# Designing a nanobody against a lipoate–protein ligase family protein

The target was a bacterial lipoate–protein ligase family protein.

Target sequence: MRLLLIDIPETNPEENLRIEKALAEIKDEYFIVRLWINSRCIILGKFQKHIYEINKTFLENQAIDYFYRTTGGGTVYQDEGNLNITFVKPLKSPMPGANGRKTSQVITDIIARTLTKDDFPFEVSERNAVYFEGKKLLGSAVSMTQGKFLYHACLLVHANLEDLRNSLNWQPNYPDEDKKLVKSHRDPVINLNDIYPVTIEHIKHRFTVEIKKLLQPQQILHIRNYNEFKDFSKQENHV

Starting nanobody, numbered sequentially along the chain: DVQLVESGGGLVQPGGSLRLSCAASESIFDDDIMAWYRQGPGEQRELVAVIQGSSNTYYADSVKGRFTISRDNAKNMVYLLMSNLRPEDTAVYYCNRIDGGPWGQGTQVTVSS

All complexes described here were modeled, and the binding outcomes were predicted from those models rather than measured.

## The CDR3 loop and its neighbors

The first variant, I33L+G100A, had higher predicted affinity than the starting nanobody and became the working design. In CDR1, I33 had rested against target V142, S143 and M144; L33 traded S143 for F149, giving it wholly nonpolar partners. In CDR3, A100 lost the glycine's backbone hydrogen bond to target K102. The pose also shifted: binder D99 gained a salt bridge with target K89, while binder D32 lost one with target R127 and binder R97 moved away from that arginine's like charge. Better hydrophobic fit and charge pairing may both have helped, but neither change was tested alone.

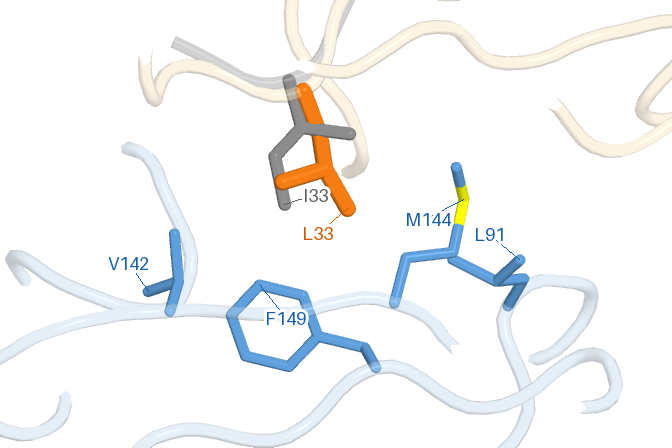
I33L near target L91, V142, M144 and F149, with the old binder laid onto the new pose, the old side chain in gray, the new one in orange and target residues in blue. The close-ups each come from a single predicted structure, whose polar contacts are dashed; a bond that most other predictions lack is treated as absent in the text.

With F29D+D99Q, predicted affinity decreased. In CDR1, F29 had lain against target E126 and R127, and D29 formed a salt bridge with R127. Binder D99 had paired with target K89, hydrogen-bonded to T103 and contacted M95, whereas neutral Q99 only leaned on P94. The new salt bridge apparently could not make up for what was lost.

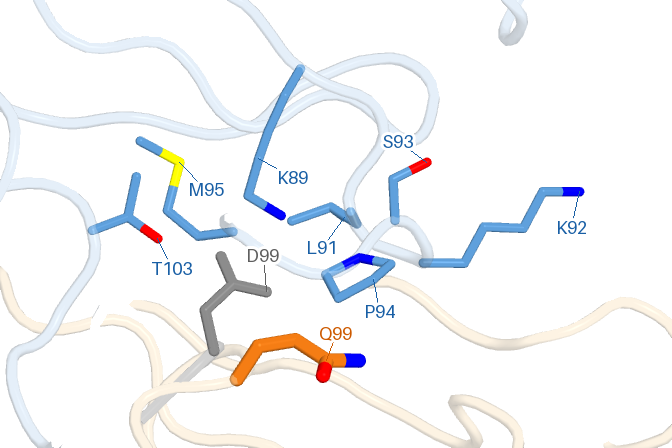
D99Q with target K89, L91, K92, S93, P94, M95 and T103.

The predicted effect of N56E+D99S was also negative. In CDR2, E56 gave up the asparagine's packing and hydrogen bond at target M144 for a salt bridge with target K46. Short, uncharged S99 merely grazed target R101 and K102. Again, a new ion pair elsewhere seemed a poor substitute for the interactions of D99.

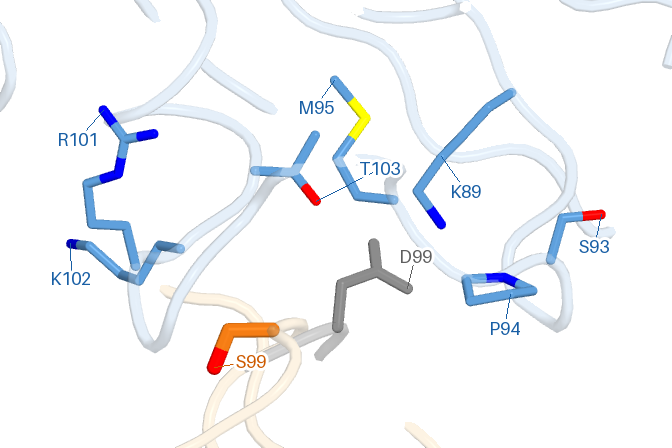
D99S with target K89, S93, P94, M95, R101, K102 and T103.

## CDR2 and the surface around target M144

Y58G+G101T was expected to reduce affinity greatly. The ring of binder Y58 had covered target L91, M144 and G147, and glycine left that patch almost bare. In CDR3, T101 gained packing and a hydrogen bond to the backbone of target G100. Losing the broad aromatic contact was the likelier cause, although the threonine could have contributed.

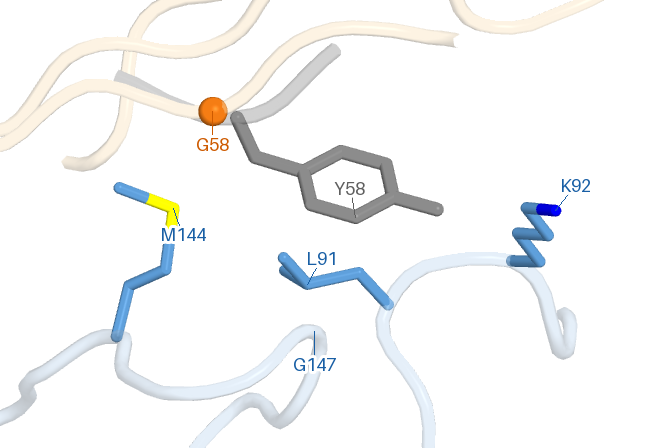
Y58G with target L91, K92, M144 and G147.

N56Q+G101A left predicted affinity about the same, and the working design was retained. The longer Q56 lost the hydrogen bond to the backbone of target M144, and binder Y58 slipped off that methionine. Meanwhile, binder A101 settled against target G100 with a hydrogen bond between their backbones. Either these effects canceled or each was small.

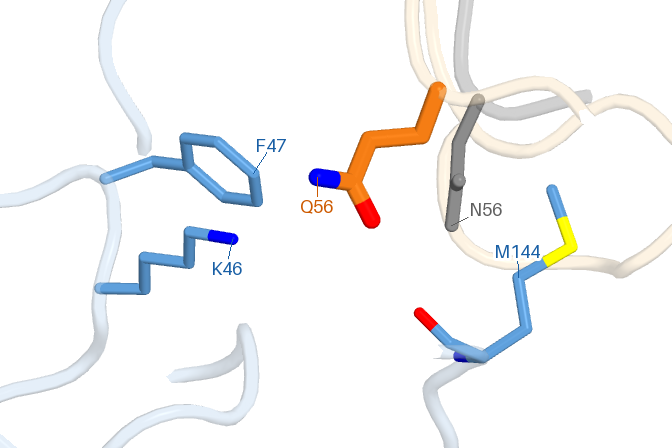
N56Q with target K46, F47 and M144.

Predicted affinity was far lower for L33S+I51P, and the complex could not be modeled reliably. Serine removed the hydrophobic side chain that had met target V142, M144 and F149. Binder I51 had hardly reached the target, but proline lacks a backbone NH and could have disturbed the strand leading into CDR2.

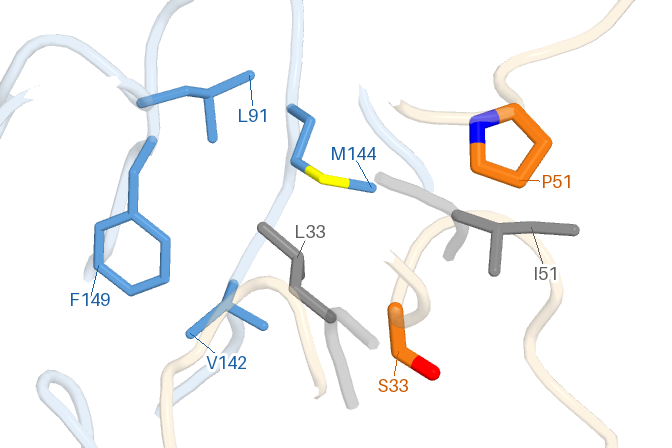
L33S+I51P with target L91, V142, M144 and F149.

L33Y+Y58T likewise had a strongly negative predicted effect and gave no dependable pose. Tyrosine may have been too bulky for the place L33 occupied among target V142, M144 and F149, and threonine too short to replace the ring of Y58 over target L91. Without a trustworthy structure, both explanations remained tentative.

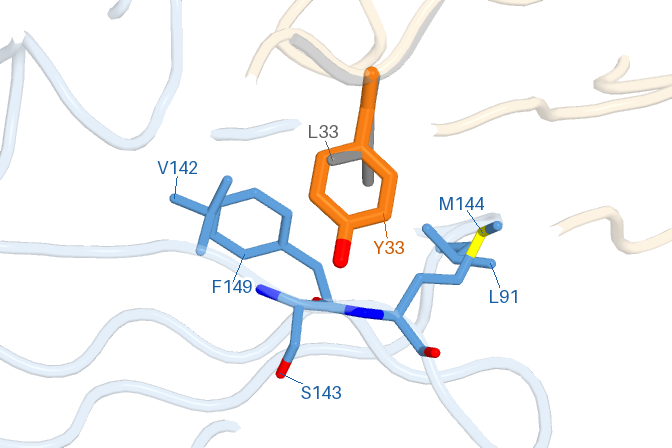
L33Y with target L91, V142, S143, M144 and F149, the variant laid onto the earlier design's pose.

For V50I+G101P, predicted affinity decreased sharply. In CDR2, I50 kept the valine's contact with target M144 and also reached target L91, which binder I98 no longer touched. Binder P101, like the glycine, only brushed target G100. These modest differences did not explain so large a loss; proline may have constrained the CDR3 backbone unfavorably.

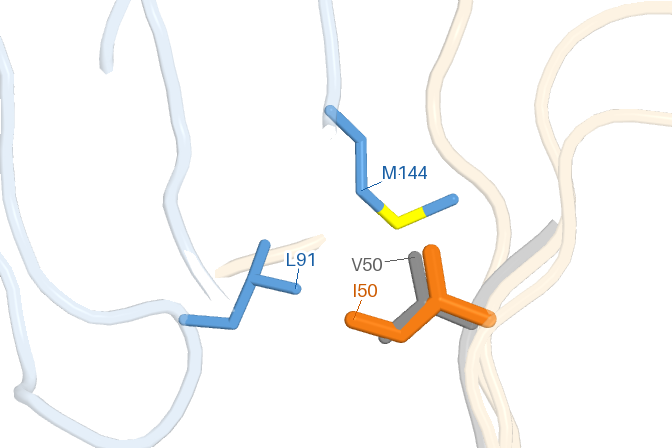
V50I with target L91 and M144.

F29I+N56Y was expected to reduce affinity. Binder I29 stayed against target E126 but lost R127. Y56 gave up the hydrogen bond and packing at target M144, and its ring only skimmed that residue, K46 and F47. Both positions thus lost contacts without gaining replacements, a plausible reason for the decline.

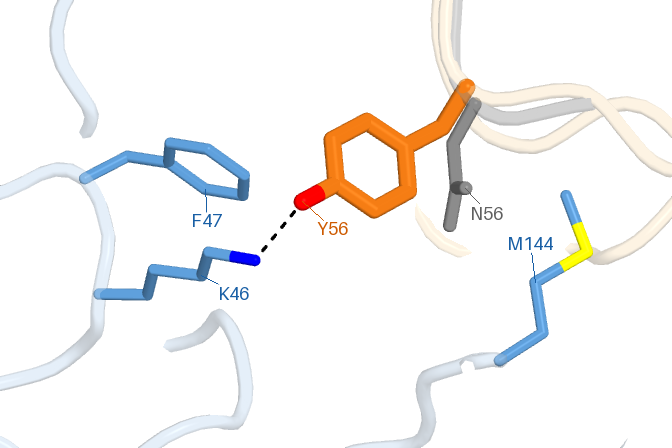
N56Y with target K46, F47 and M144.

## CDR3 near target K102 and F149

V50A+D99P had much lower predicted affinity. The smaller A50 still met target M144, but P99 lost the aspartate's interactions with target K89, M95 and T103. The interface rearranged, with binder D30, D31 and D32 engaging target F47, V182 and R127, respectively. Proline removed the charge and restricted the loop backbone, and the new CDR1 contacts apparently did not compensate.

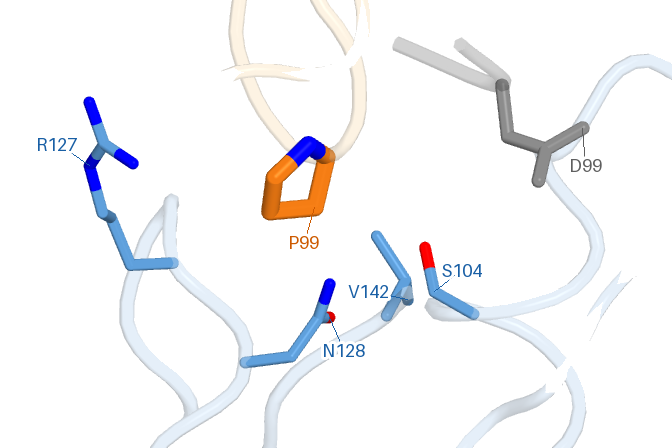
D99P with target S104, R127, N128 and V142, the old binder laid onto the new pose.

Predicted affinity increased with F29D+I98L, which became the working design. Binder D29 barely reached target R127, giving up the phenylalanine's packing, and L98 kept target F149 but not L91. The contacts therefore did not account for the gain, though leucine's different branching may have suited the loop. Because F29D had also appeared in the weaker-scoring F29D+D99Q, that earlier loss now pointed more toward D99Q.

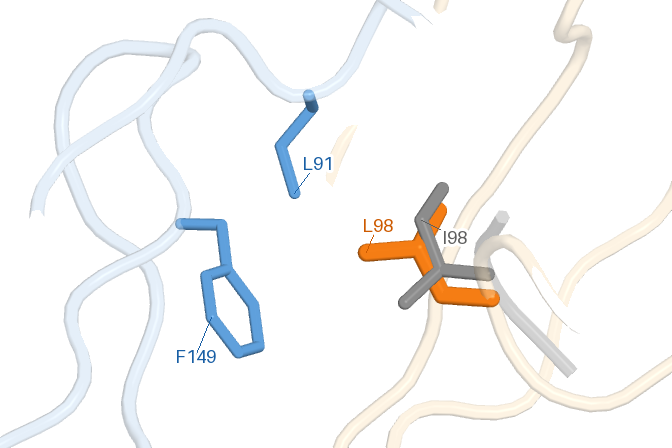
I98L with target L91 and F149.

The predicted effect of Q52T+A100E was strongly negative, and no credible pose emerged. In the working design, Q52 of CDR2 hydrogen-bonded to the backbone of target V142, and binder A100 lay against target K102. Threonine may have been too short to reach that backbone. Glutamate might have complemented the lysine's charge, but perhaps needed more room than the site offered.

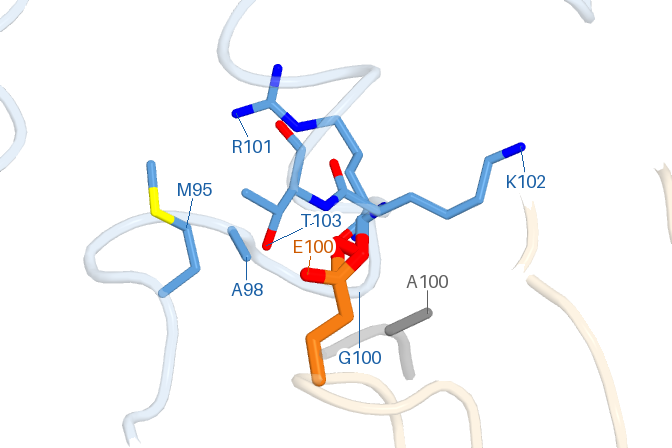
A100E with target M95, A98, G100, R101, K102 and T103.

With I51L+L98E, predicted affinity was lower. Binder position 51 remained at the fringe of target M144. E98 kept the contact with target F149, added K102, and hydrogen-bonded to T103 and S104, but neighboring binder D99 lost target K89 and M95. The new hydrogen bonds may not have repaid that disruption or the cost of placing a carboxylate beside a nonpolar surface.

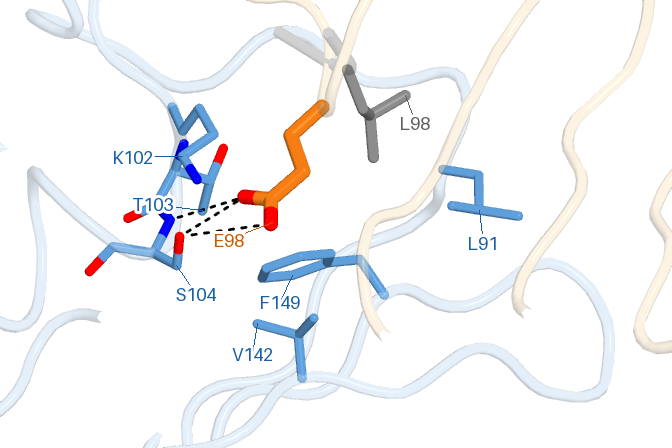
L98E with target L91, K102, T103, S104, V142 and F149.

## The hydrophobic patch and the flanking lysines

L33I+G101S was expected to reduce affinity substantially. Restored to the binder, I33 contacted target V142 and F149 but missed M144, while S101 still hydrogen-bonded to the backbone of target G100. Binder Q52 gained a hydrogen bond to the M144 backbone, but binder Y58 lost M144 and A100 lost target K102. As in the first variant, leucine appeared to fit better than its β-branched isomer, although the serine may have shared responsibility.

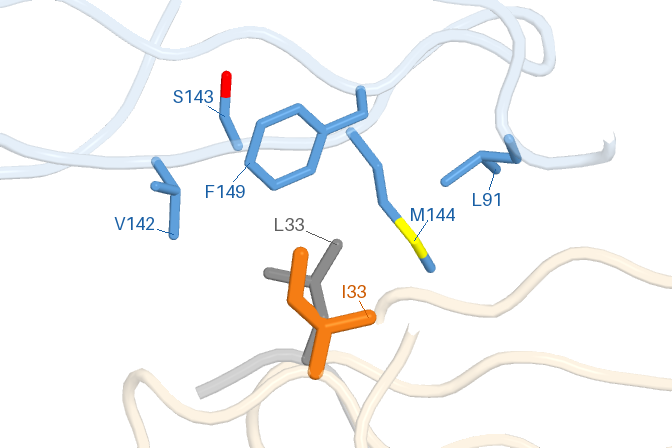
L33I with target L91, V142, S143, M144 and F149.

Predicted affinity fell steeply for V50Y+N56L, whose pose was too uncertain to interpret. Both original residues had contacted target M144. Tyrosine could have crowded the space filled by the compact V50, and leucine's side chain could not reproduce the hydrogen bond of N56.

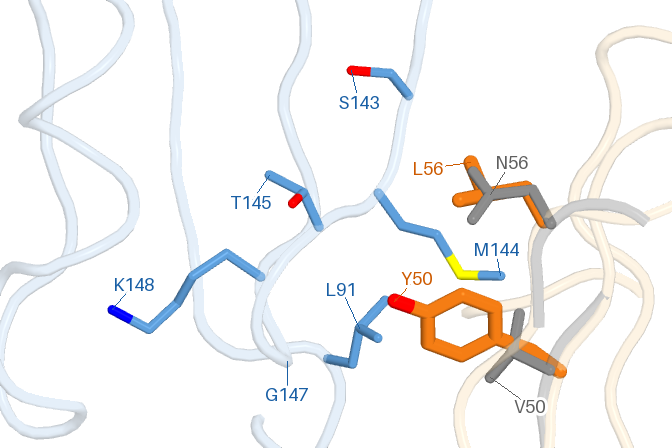
V50Y+N56L with target L91, S143, M144, T145, G147 and K148, the variant laid onto the earlier design's pose.

D32N+D99F had a large negative predicted effect. In CDR1, D32 had formed a salt bridge with target K102, which N32 reduced to a hydrogen bond. F99 rested on target P94, abandoning K89, M95 and T103. Removing both negative charges from beside the target's lysines probably outweighed a new hydrogen bond from binder Q52 to the backbone of target M144.

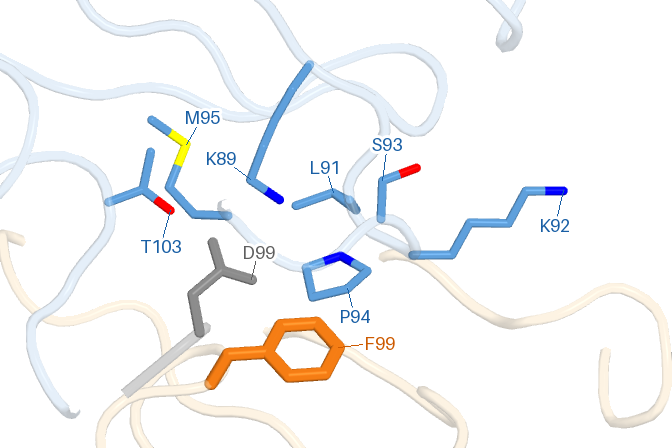
D99F with target K89, L91, K92, S93, P94, M95 and T103.

## What the predictions favored at this interface

The best design overall carried F29D+I33L+I98L+G100A. Its predicted affinity was much higher than that of the starting nanobody, and its interface was modeled with confidence.

Final sequence: DVQLVESGGGLVQPGGSLRLSCAASESIDDDDLMAWYRQGPGEQRELVAVIQGSSNTYYADSVKGRFTISRDNAKNMVYLLMSNLRPEDTAVYYCNRLDAGPWGQGTQVTVSS

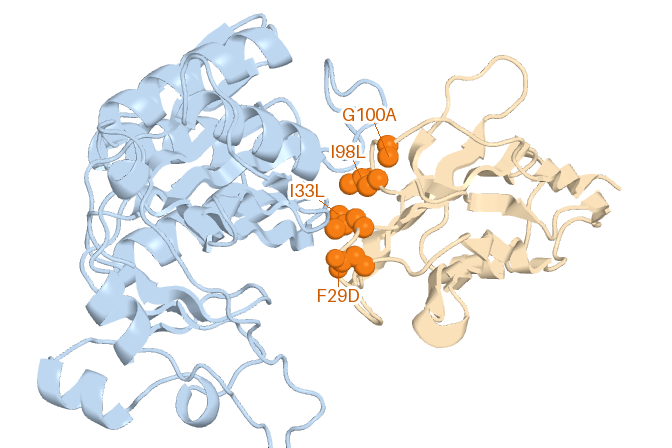
The final complex, with the target in pale blue, the binder in pale orange and side chains that differ from the start as orange spheres.

The predictions favored closely fitted nonpolar side chains over target L91, V142, M144 and F149. On the binder, this meant leucine at 33 and 98, compact valine at 50 and an aromatic ring at 58, with framework L47 against target L91 and K92. Around this patch, binder Q52 and N56 hydrogen-bonded to the target backbone, although the N56 bond appeared dispensable in one variant.

The models also favored acidic partners for the target's lysines: binder D99 for K89 and binder D32 for K102. Every variant that replaced D99 had lower predicted affinity. Small residues suited binder positions 100 and 101, beside target K102 and G100.

Because changes came in pairs, these preferences remained inferences. They argued against removing the charge at binder position 99, resizing 33 or 50, stripping the ring from 58, adding charge at 98 or 100, and introducing proline at 51, 99 or 101. New salt bridges or hydrogen bonds were not enough to raise predicted affinity when they came at the expense of the hydrophobic patch or the D99 interactions.